Engineer: The target is a tetratricopeptide repeat protein from Vibrio, possibly just one domain of it: MKRALSNKHQFWALHVVATSKQYIGDYDEATSVFIQSQAFATELYLSFSYQHLGKLYVEQGRLKEAESLFNTALNIRKKYDKPLLKASTLKALEGLNALREHGTRSADEP

The starting binder is a nanobody: EVQLVESGGGLVQAGGSLRLSCVASGITISGSQMAWYRQPPGNERDWVATIFSDTKVYADSVKGRFTVSRDNAKNTLYLQMNSLEPEDTATYYCWDQRNMIWGQGTLVTVSS

Co-folded model of the target and the binder:
Amino acid sequence: MKRALSNKHQFWALHVVATSKQYIGDYDEATSVFIQSQAFATELYLSFSYQHLGKLYVEQGRLKEAESLFNTALNIRKKYDKPLLKASTLKALEGLNALREHGTRSADEP
Amino acid sequence: EVQLVESGGGLVQAGGSLRLSCVASGITISGSQMAWYRQPPGNERDWVATIFSDTKVYADSVKGRFTVSRDNAKNTLYLQMNSLEPEDTATYYCWDQRNMIWGQGTLVTVSS
């Protein structure tokens, strides 16, 4: 191979593929590709994967899994002192909590 | 106290099999994204496999040879490694996403 893609490029390429799968409702493949992208991620880039996986799980009504992923993304974004990214994750957690309060709480549980 | 403890590593000939275990204490693994990584001697830590909910994902280099699984009742993550190759020689670590913690590692040596 004449030139290998950098880890940064590989992460974002897979991340875009995963978001495309999510958009068309292929949740299993989207999950798989988000997880695969983590192999190319710095710790900060992991926070993007965890937040998008969290959103994917919210779309499926898996709110406990989503909360776990958002909390990890938030902890990373705090560690790296990224206020705009931190605010984005806090907004995602607010949205998740609103879903629980407005009658989606039973969707978390069997 | 929260910790992950790997075991099951050892010396094995190429073509052989090993099963690694990662026992978690002080946390439950059932709601976490759990993963195996490996660090070959003198190299960076490489991703091997991840299990999250009902999804299992593998690095291309181990697909078809390695299987990740977990037993929630025993709070244990497993890695079944078949058809081992010398390139699989590494220290294997488990990772827990929820708490962002690593185990201590278990050494796997595959001789030709």

How does it sit?

Analyst: It lies across the target's helices. Numbering each chain sequentially, the nanobody's CDR2 residues Thr50, Phe52, Thr55 and Val57 cover a patch that includes the target's Thr31, Ile35, Tyr57 and Leu69. In CDR1, Gln33 hydrogen-bonds to the target's Gln38, while framework Trp47 rests on its Ala39. In CDR3, Gln97 and Met100 lie around the target's Thr72. Every structure and outcome here comes from computer prediction, with nothing measured in an assay.

Engineer: What does Arg98→Asn do to the nanobody?

Analyst: It is predicted to bind much more weakly, with no reliable pose. Arg98 only grazes the target's Ser68 and Thr72, so its contacts don't explain such a loss. Arginine stays.

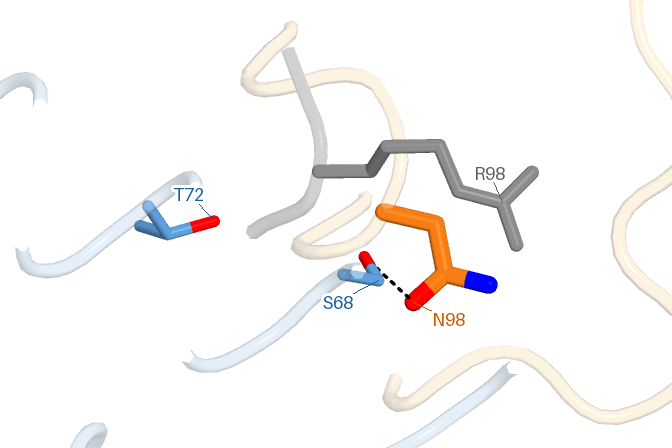
Arg98→Asn near Ser68 and Thr72, with the old side chain gray, the new one orange and target residues blue. Here and below, any dashes link polar atoms that lie close in one sampled model; the discussion ignores those that don't recur across predictions.

Engineer: And Ser53→Phe, in CDR2?

Analyst: This mutant is predicted to bind more tightly and becomes the best design so far. Serine hardly reaches the target's Tyr57, Arg62 and Glu65, whereas phenylalanine packs against Glu65, probably covering surface that serine leaves open. The nanobody's Gly31 also gains a backbone hydrogen bond to the target's Ser68, though its Val57 leaves the target's Gln36.

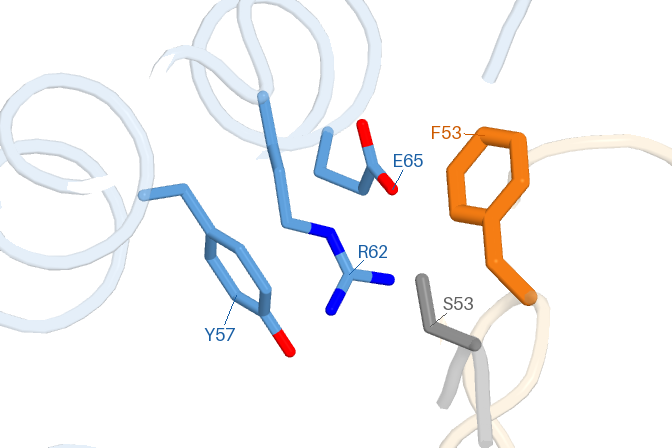
Ser53→Phe beside the target's Tyr57, Arg62 and Glu65.

Engineer: What about adding Thr55→Val, Arg98→Met and Met100→Gln?

Analyst: Predicted binding is far weaker, so none is kept. Of the original residues, only Met100 packs appreciably, against the target's Glu43, Thr72 and Ile76. The mutant has no dependable pose, and the blame can't be divided.

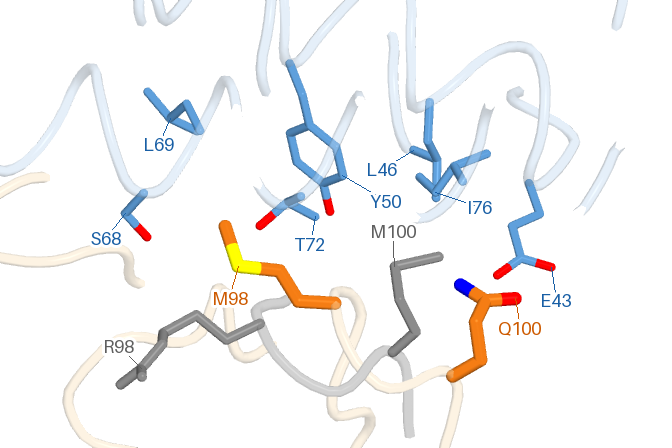
Met100→Gln and Arg98→Met near the target's Glu43, Tyr50, Thr72 and Ile76.

Engineer: Suppose we take Phe53→Met, Asp54→Ala and Arg98→Ala.

Analyst: That is also predicted to bind much more weakly. Met53 packs on the target's Tyr57 instead of Glu65. Ala54 gives up aspartate's salt bridge to the target's Arg62, and Ala98 barely makes contact. The Gly31 backbone bond disappears too, so lost polar anchors may contribute.

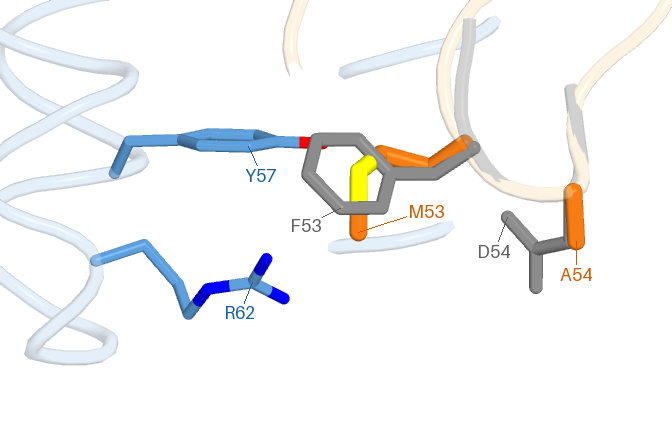
Phe53→Met and Asp54→Ala near the target's Tyr57 and Arg62, with the old binder laid onto the new pose.

Engineer: How do Phe52→Gly, Arg98→Glu and Met100→Phe fare?

Analyst: The prediction is for far weaker binding. Glycine removes the ring that lies on the target's Tyr57, Glu65, Ser68 and Leu69, and the nanobody docks differently. Glu98 now meets the target's Trp12 and Tyr45, and Phe100 its Leu84, Leu85 and Ser88. Those contacts apparently don't replace the original site.

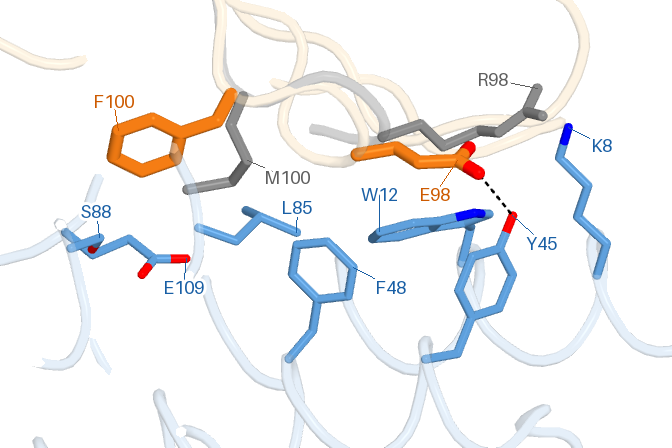
Met100→Phe and Arg98→Glu near the target's Trp12, Tyr45, Leu85 and Ser88, with the old binder laid onto the new pose.

Engineer: What happens with Gly31→Asn, Phe52→Leu and Arg98→Met?

Analyst: Together they are predicted to bind more tightly, and all join Phe53 in the best design so far. The pose shifts. Leu52 settles on the target's Ile35 and Leu69, a natural match of aliphatic side chains. Met98 packs against the target's Tyr50 and Thr72, while Asn31 keeps the backbone bond to Ser68. The nanobody's Gln33 gains a hydrogen bond to Tyr50, and its Phe53 reaches the target's Tyr57, although Gln97 and Trp47 lose some contacts. Better nonpolar fit is plausible, but no single mutation can take the credit.

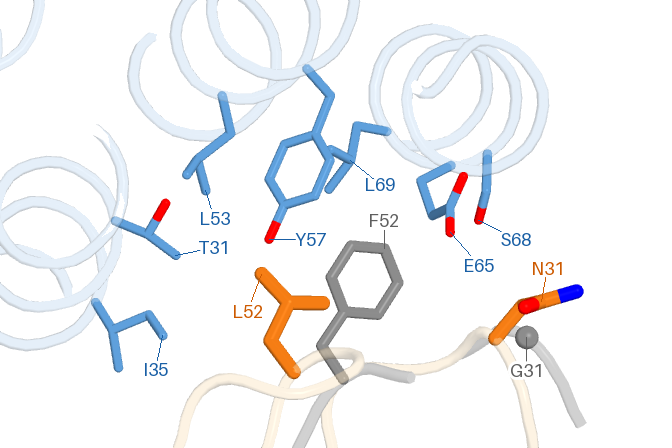
Phe52→Leu and Gly31→Asn near the target's Ile35, Tyr57, Ser68 and Leu69.

Engineer: From there, what about Leu52→Ile, Phe53→Tyr and Met100→Ser?

Analyst: This mutant is predicted to bind much more weakly. Ile52 and Tyr53 both lose the target's Leu69, and Ser100 makes no lasting contact where methionine brushes Glu43. The nanobody's Asn31 loses its backbone bond as well. Even similar side chains may have the wrong shape to cover Leu69.

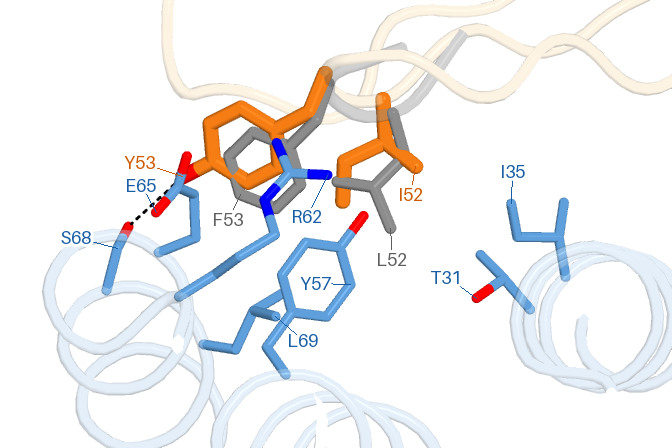
Phe53→Tyr and Leu52→Ile around the target's Ile35, Tyr57, Glu65 and Leu69.

Engineer: And Gln33→Leu with Phe53→Ser?

Analyst: Much weaker binding is predicted. Leu33 still touches the target's Tyr50 but cannot make glutamine's hydrogen bonds to it or to Gln38. Ser53 loses the ring's packing on the target's Tyr57, Glu65 and Leu69. The nanobody takes a different pose, perhaps because both anchors go at once.

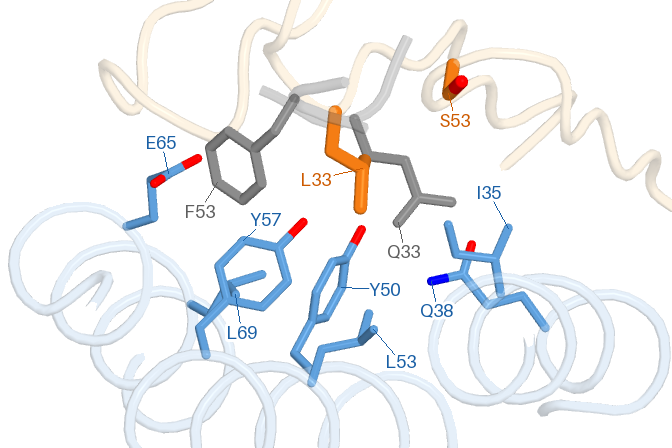
Gln33→Leu and Phe53→Ser near the target's Gln38, Tyr50, Tyr57 and Leu69.

Engineer: How about Gln33→Glu with Val57→Gln?

Analyst: The pair is predicted to bind more weakly. Glu33 keeps the hydrogen bonds to the target's Gln38 and Tyr50 but stops packing on that tyrosine. Gln57 adds a bond to the backbone of the target's Ser32 and leaves Gln36. Shedding water from a charged or polar group may cost more than these bonds repay.

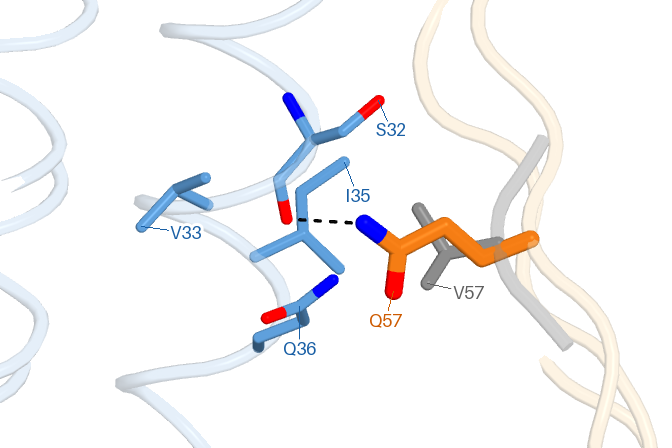
Val57→Gln beside the target's Ser32, Ile35 and Gln36.

Engineer: What comes of Asn31→Asp, Leu52→Met and Val57→Ala?

Analyst: Binding is expected to be far weaker. Asp31 loses the backbone bond to the target's Ser68. Met52 trades the target's Leu69 for Leu53 and Tyr57, and Ala57 holds only Ile35, leaving Ser32 and Gln36. New packing by the nanobody's Trp47 evidently doesn't compensate.

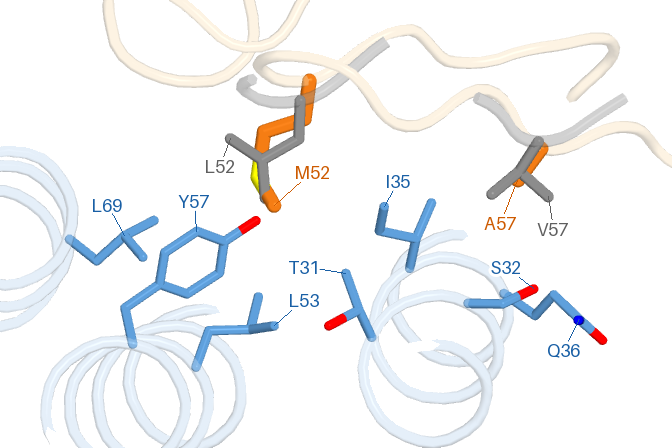
Leu52→Met and Val57→Ala near the target's Ile35, Leu53, Tyr57 and Leu69.

Engineer: And Asn31→Gln, Phe53→His and Asp54→Asn?

Analyst: They are predicted to bind more weakly. His53 hydrogen-bonds to the target's Tyr57 but loses Leu69. Neutral Asn54 cannot form the salt bridge with the target's Arg62, and Gln31 only skims Glu65 and Ser68. The losses seem to outweigh the new bond.

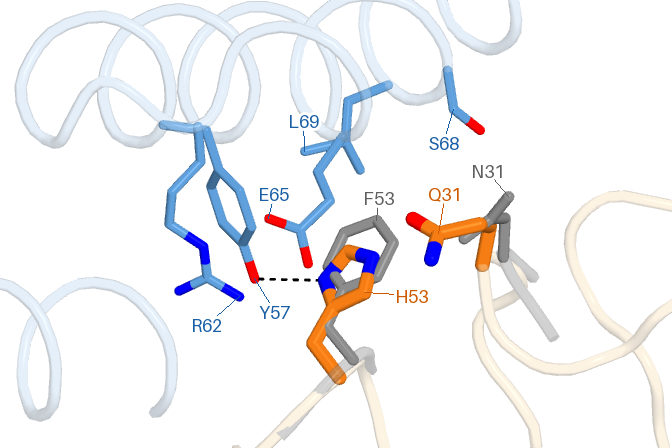
Phe53→His and Asn31→Gln near the target's Tyr57, Glu65, Ser68 and Leu69.

Engineer: What do Asp54→Arg and Thr55→Val do?

Analyst: This mutant is predicted to bind more tightly, so both go into the best design so far. Reversing the charge switches partners: aspartate pairs with the target's Arg62, whereas Arg54 packs against its Asp28 and forms a salt bridge there, despite the like charge of Arg62 nearby. Position 55 moves from the target's Thr31 and Ile35 to Asp28, Thr31 and Ser32. The nanobody's Gln33 loses its packing on the target's Tyr50. The pair probably helps by extending CDR2's grip toward Asp28, though their shares are unknown.

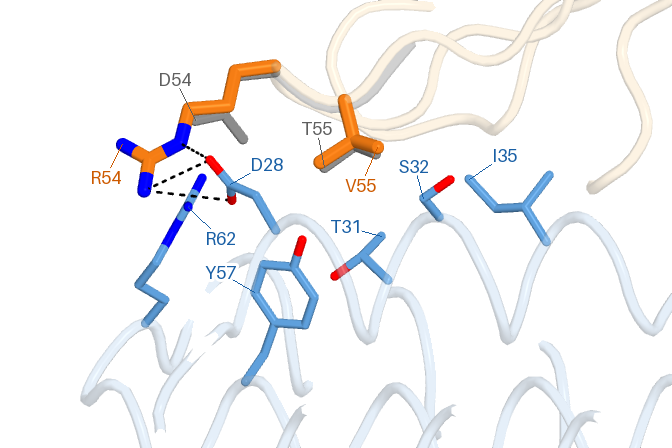
Thr55→Val and Asp54→Arg near the target's Asp28, Thr31, Ser32 and Arg62.

Engineer: On that design, what about Leu52→Phe, Phe53→Gly and Arg54→Asp?

Analyst: The prediction is much weaker binding. In a shifted pose, Phe52 takes over the target's Tyr57, Glu65 and Leu69 from Phe53 but doesn't hold Ile35. Gly53 scarcely touches anything, and Asp54 finds no steady partner. The nanobody's Gln33 and Gln97 also lose hydrogen bonds to the target's Tyr50. One ring seems unable to do the work of leucine and phenylalanine together.

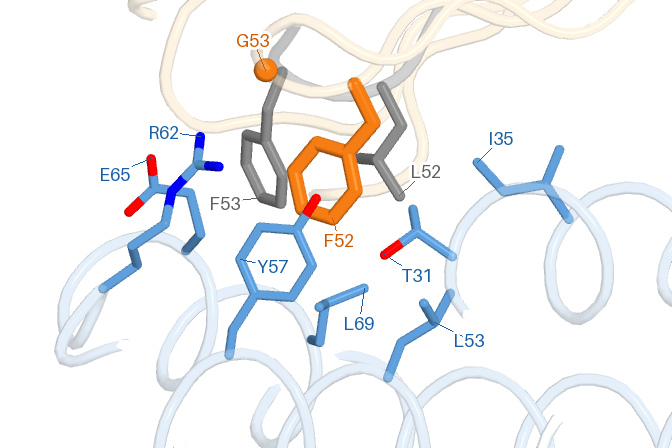
Leu52→Phe and Phe53→Gly near the target's Ile35, Tyr57, Glu65 and Leu69.

Engineer: And Gln33→Phe, Phe53→Gly and Arg54→Val?

Analyst: These are predicted to bind far more weakly, and no trustworthy pose emerges. They remove the side chains that hydrogen-bond to the target's Gln38 and Tyr50, cover its Tyr57 and pair with its Asp28. Any of those losses could matter.

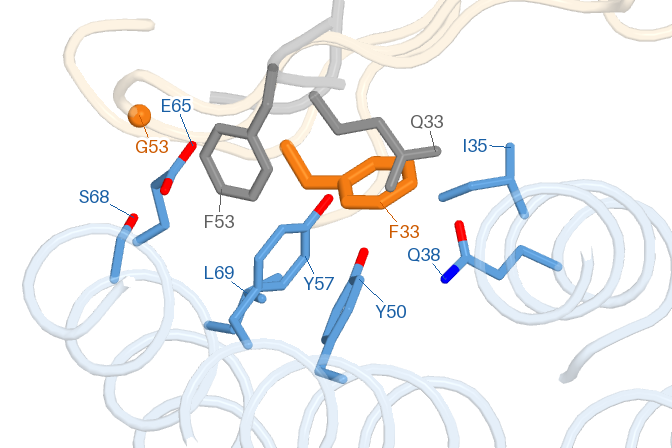
Gln33→Phe and Phe53→Gly near the target's Gln38, Tyr50, Tyr57 and Leu69.

Engineer: How does Leu52→Ser with Phe53→Arg and Met98→Ala come out?

Analyst: It is expected to bind much more weakly. The pose shifts, with Ser52 hydrogen-bonding to the target's Tyr57 and Arg53 forming a salt bridge with Glu65, close to the like-charged Arg62. Neither covers the target's Ile35 or Leu69, and Ala98 loses methionine's packing on Tyr50 and Thr72. Polar contacts look like a poor exchange for that nonpolar cover.

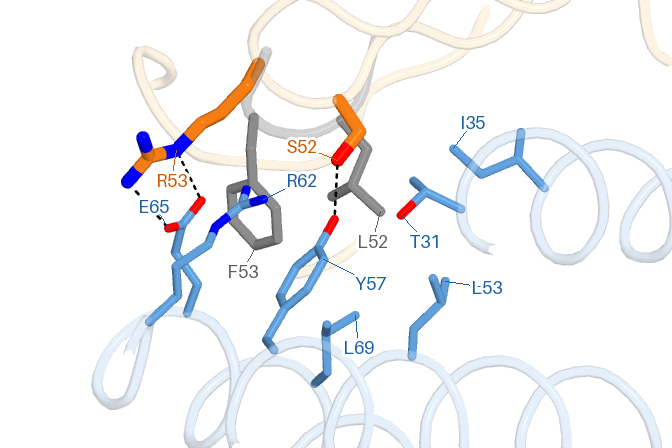
Phe53→Arg and Leu52→Ser near the target's Tyr57, Arg62, Glu65 and Leu69.

Engineer: What about Phe53→Trp and Val55→Asp?

Analyst: Weaker binding is predicted. Trp53 keeps phenylalanine's partners and adds the target's Ser68, though the nanobody's Asn31 loses its bond there. Asp55 bonds to the target's Tyr57 and Arg62 but sits near its negative Asp28, and the nanobody's Arg54 loses that salt bridge. Charge repulsion may be part of the cost.

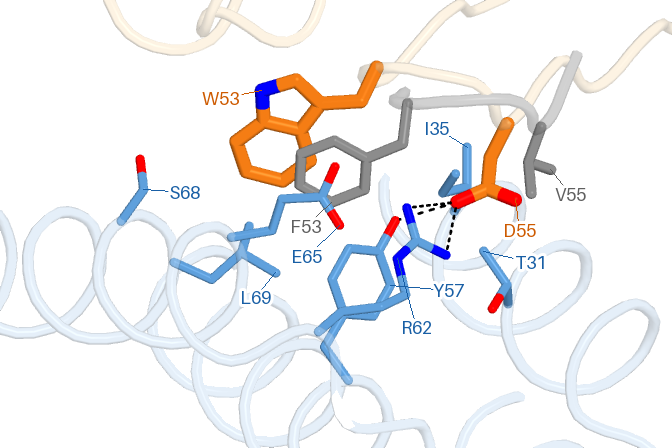
Phe53→Trp and Val55→Asp near the target's Thr31, Tyr57, Arg62 and Ser68.

Engineer: And Asn31→Leu, Leu52→Tyr and Val57→Arg?

Analyst: The mutant is predicted to bind far more weakly and has no convincing pose. Leu52 and Val57 both rest on the target's Ile35, so bulkier, more polar replacements may crowd it, but there are no contacts to confirm that.

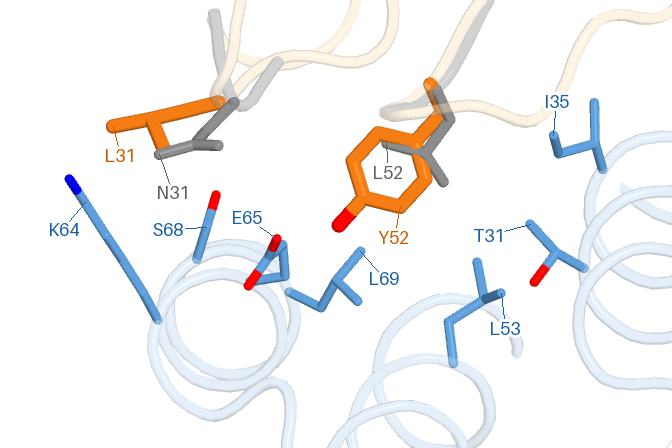
Leu52→Tyr and Asn31→Leu near the target's Ile35, Ser68 and Leu69, with the mutant laid onto the earlier pose.

Engineer: What is the effect of Val55→Ser with Met98→Asp?

Analyst: Predicted binding weakens sharply. Ser55 only brushes the target's Thr31 and Tyr57, losing valine's packing. Asp98 hydrogen-bonds to the target's Tyr50 but no longer packs on it or Thr72. The nanobody's Arg54 salt bridge and Asn31 backbone bond also go, suggesting that this packing supports contacts elsewhere.

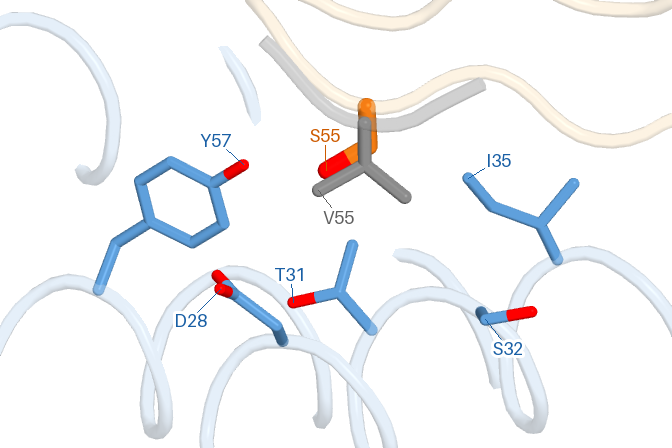
Val55→Ser beside the target's Asp28, Thr31, Ser32 and Tyr57.

Engineer: And Thr50→Ile, Leu52→Trp and Val55→Ser?

Analyst: They are predicted to bind much more weakly, without a reliable pose. The nanobody's Thr50 and Leu52 share the target's Ile35, so enlarging both could overfill the space, while serine removes valine's bulk near Thr31. The cause remains uncertain.

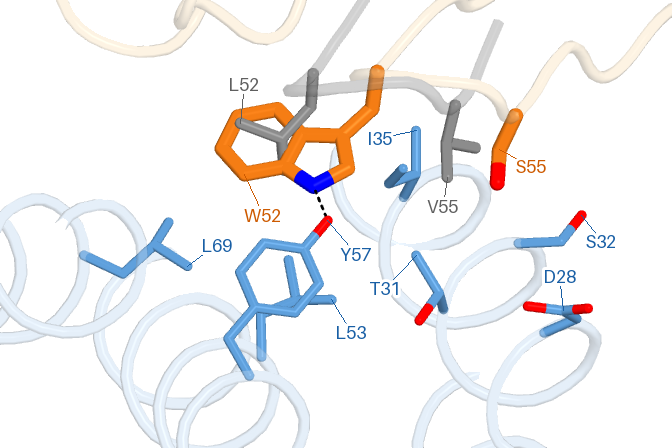
Leu52→Trp and Val55→Ser near the target's Asp28, Thr31, Ile35 and Leu69.

Engineer: Which design is best overall?

Analyst: The one carrying Gly31→Asn, Phe52→Leu, Ser53→Phe, Asp54→Arg, Thr55→Val and Arg98→Met. It has a confidently modelled interface and is predicted to bind far more tightly than the starting nanobody: EVQLVESGGGLVQAGGSLRLSCVASGITISNSQMAWYRQPPGNERDWVATILFRVKVYADSVKGRFTVSRDNAKNTLYLQMNSLEPEDTATYYCWDQMNMIWGQGTLVTVSS

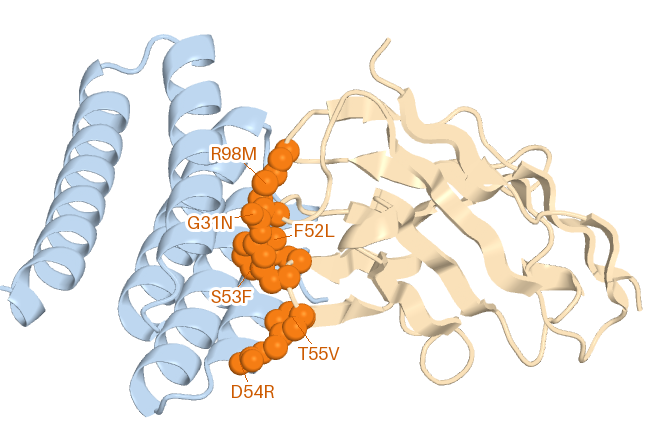
The final complex, with the target pale blue, the binder pale orange and side chains that differ from the start as orange spheres.

Engineer: So what does this target want from a binder?

Analyst: The predictions favor close packing by CDR2: leucine at 52 across the target's Ile35 and Leu69, phenylalanine at 53 over its Tyr57, Glu65 and Leu69, and compact threonine at 50 and valine at 57 against its Ile35. At the edge, they favor arginine at 54 paired with the target's Asp28, with valine beside it at 55. The nanobody's Gln33 and Gln97 supply neutral hydrogen bonds to the target's Gln38 and Tyr50, its Met98 packs on Tyr50 and Thr72, and its Asn31 backbone holds the target's Ser68.

They disfavor uncovering the target's Leu69, crowding its Ile35, placing negative charge near its Asp28, and trading nonpolar packing for an extra polar contact. Most mutations come in groups, so these preferences are better supported as combinations than as rules for single positions.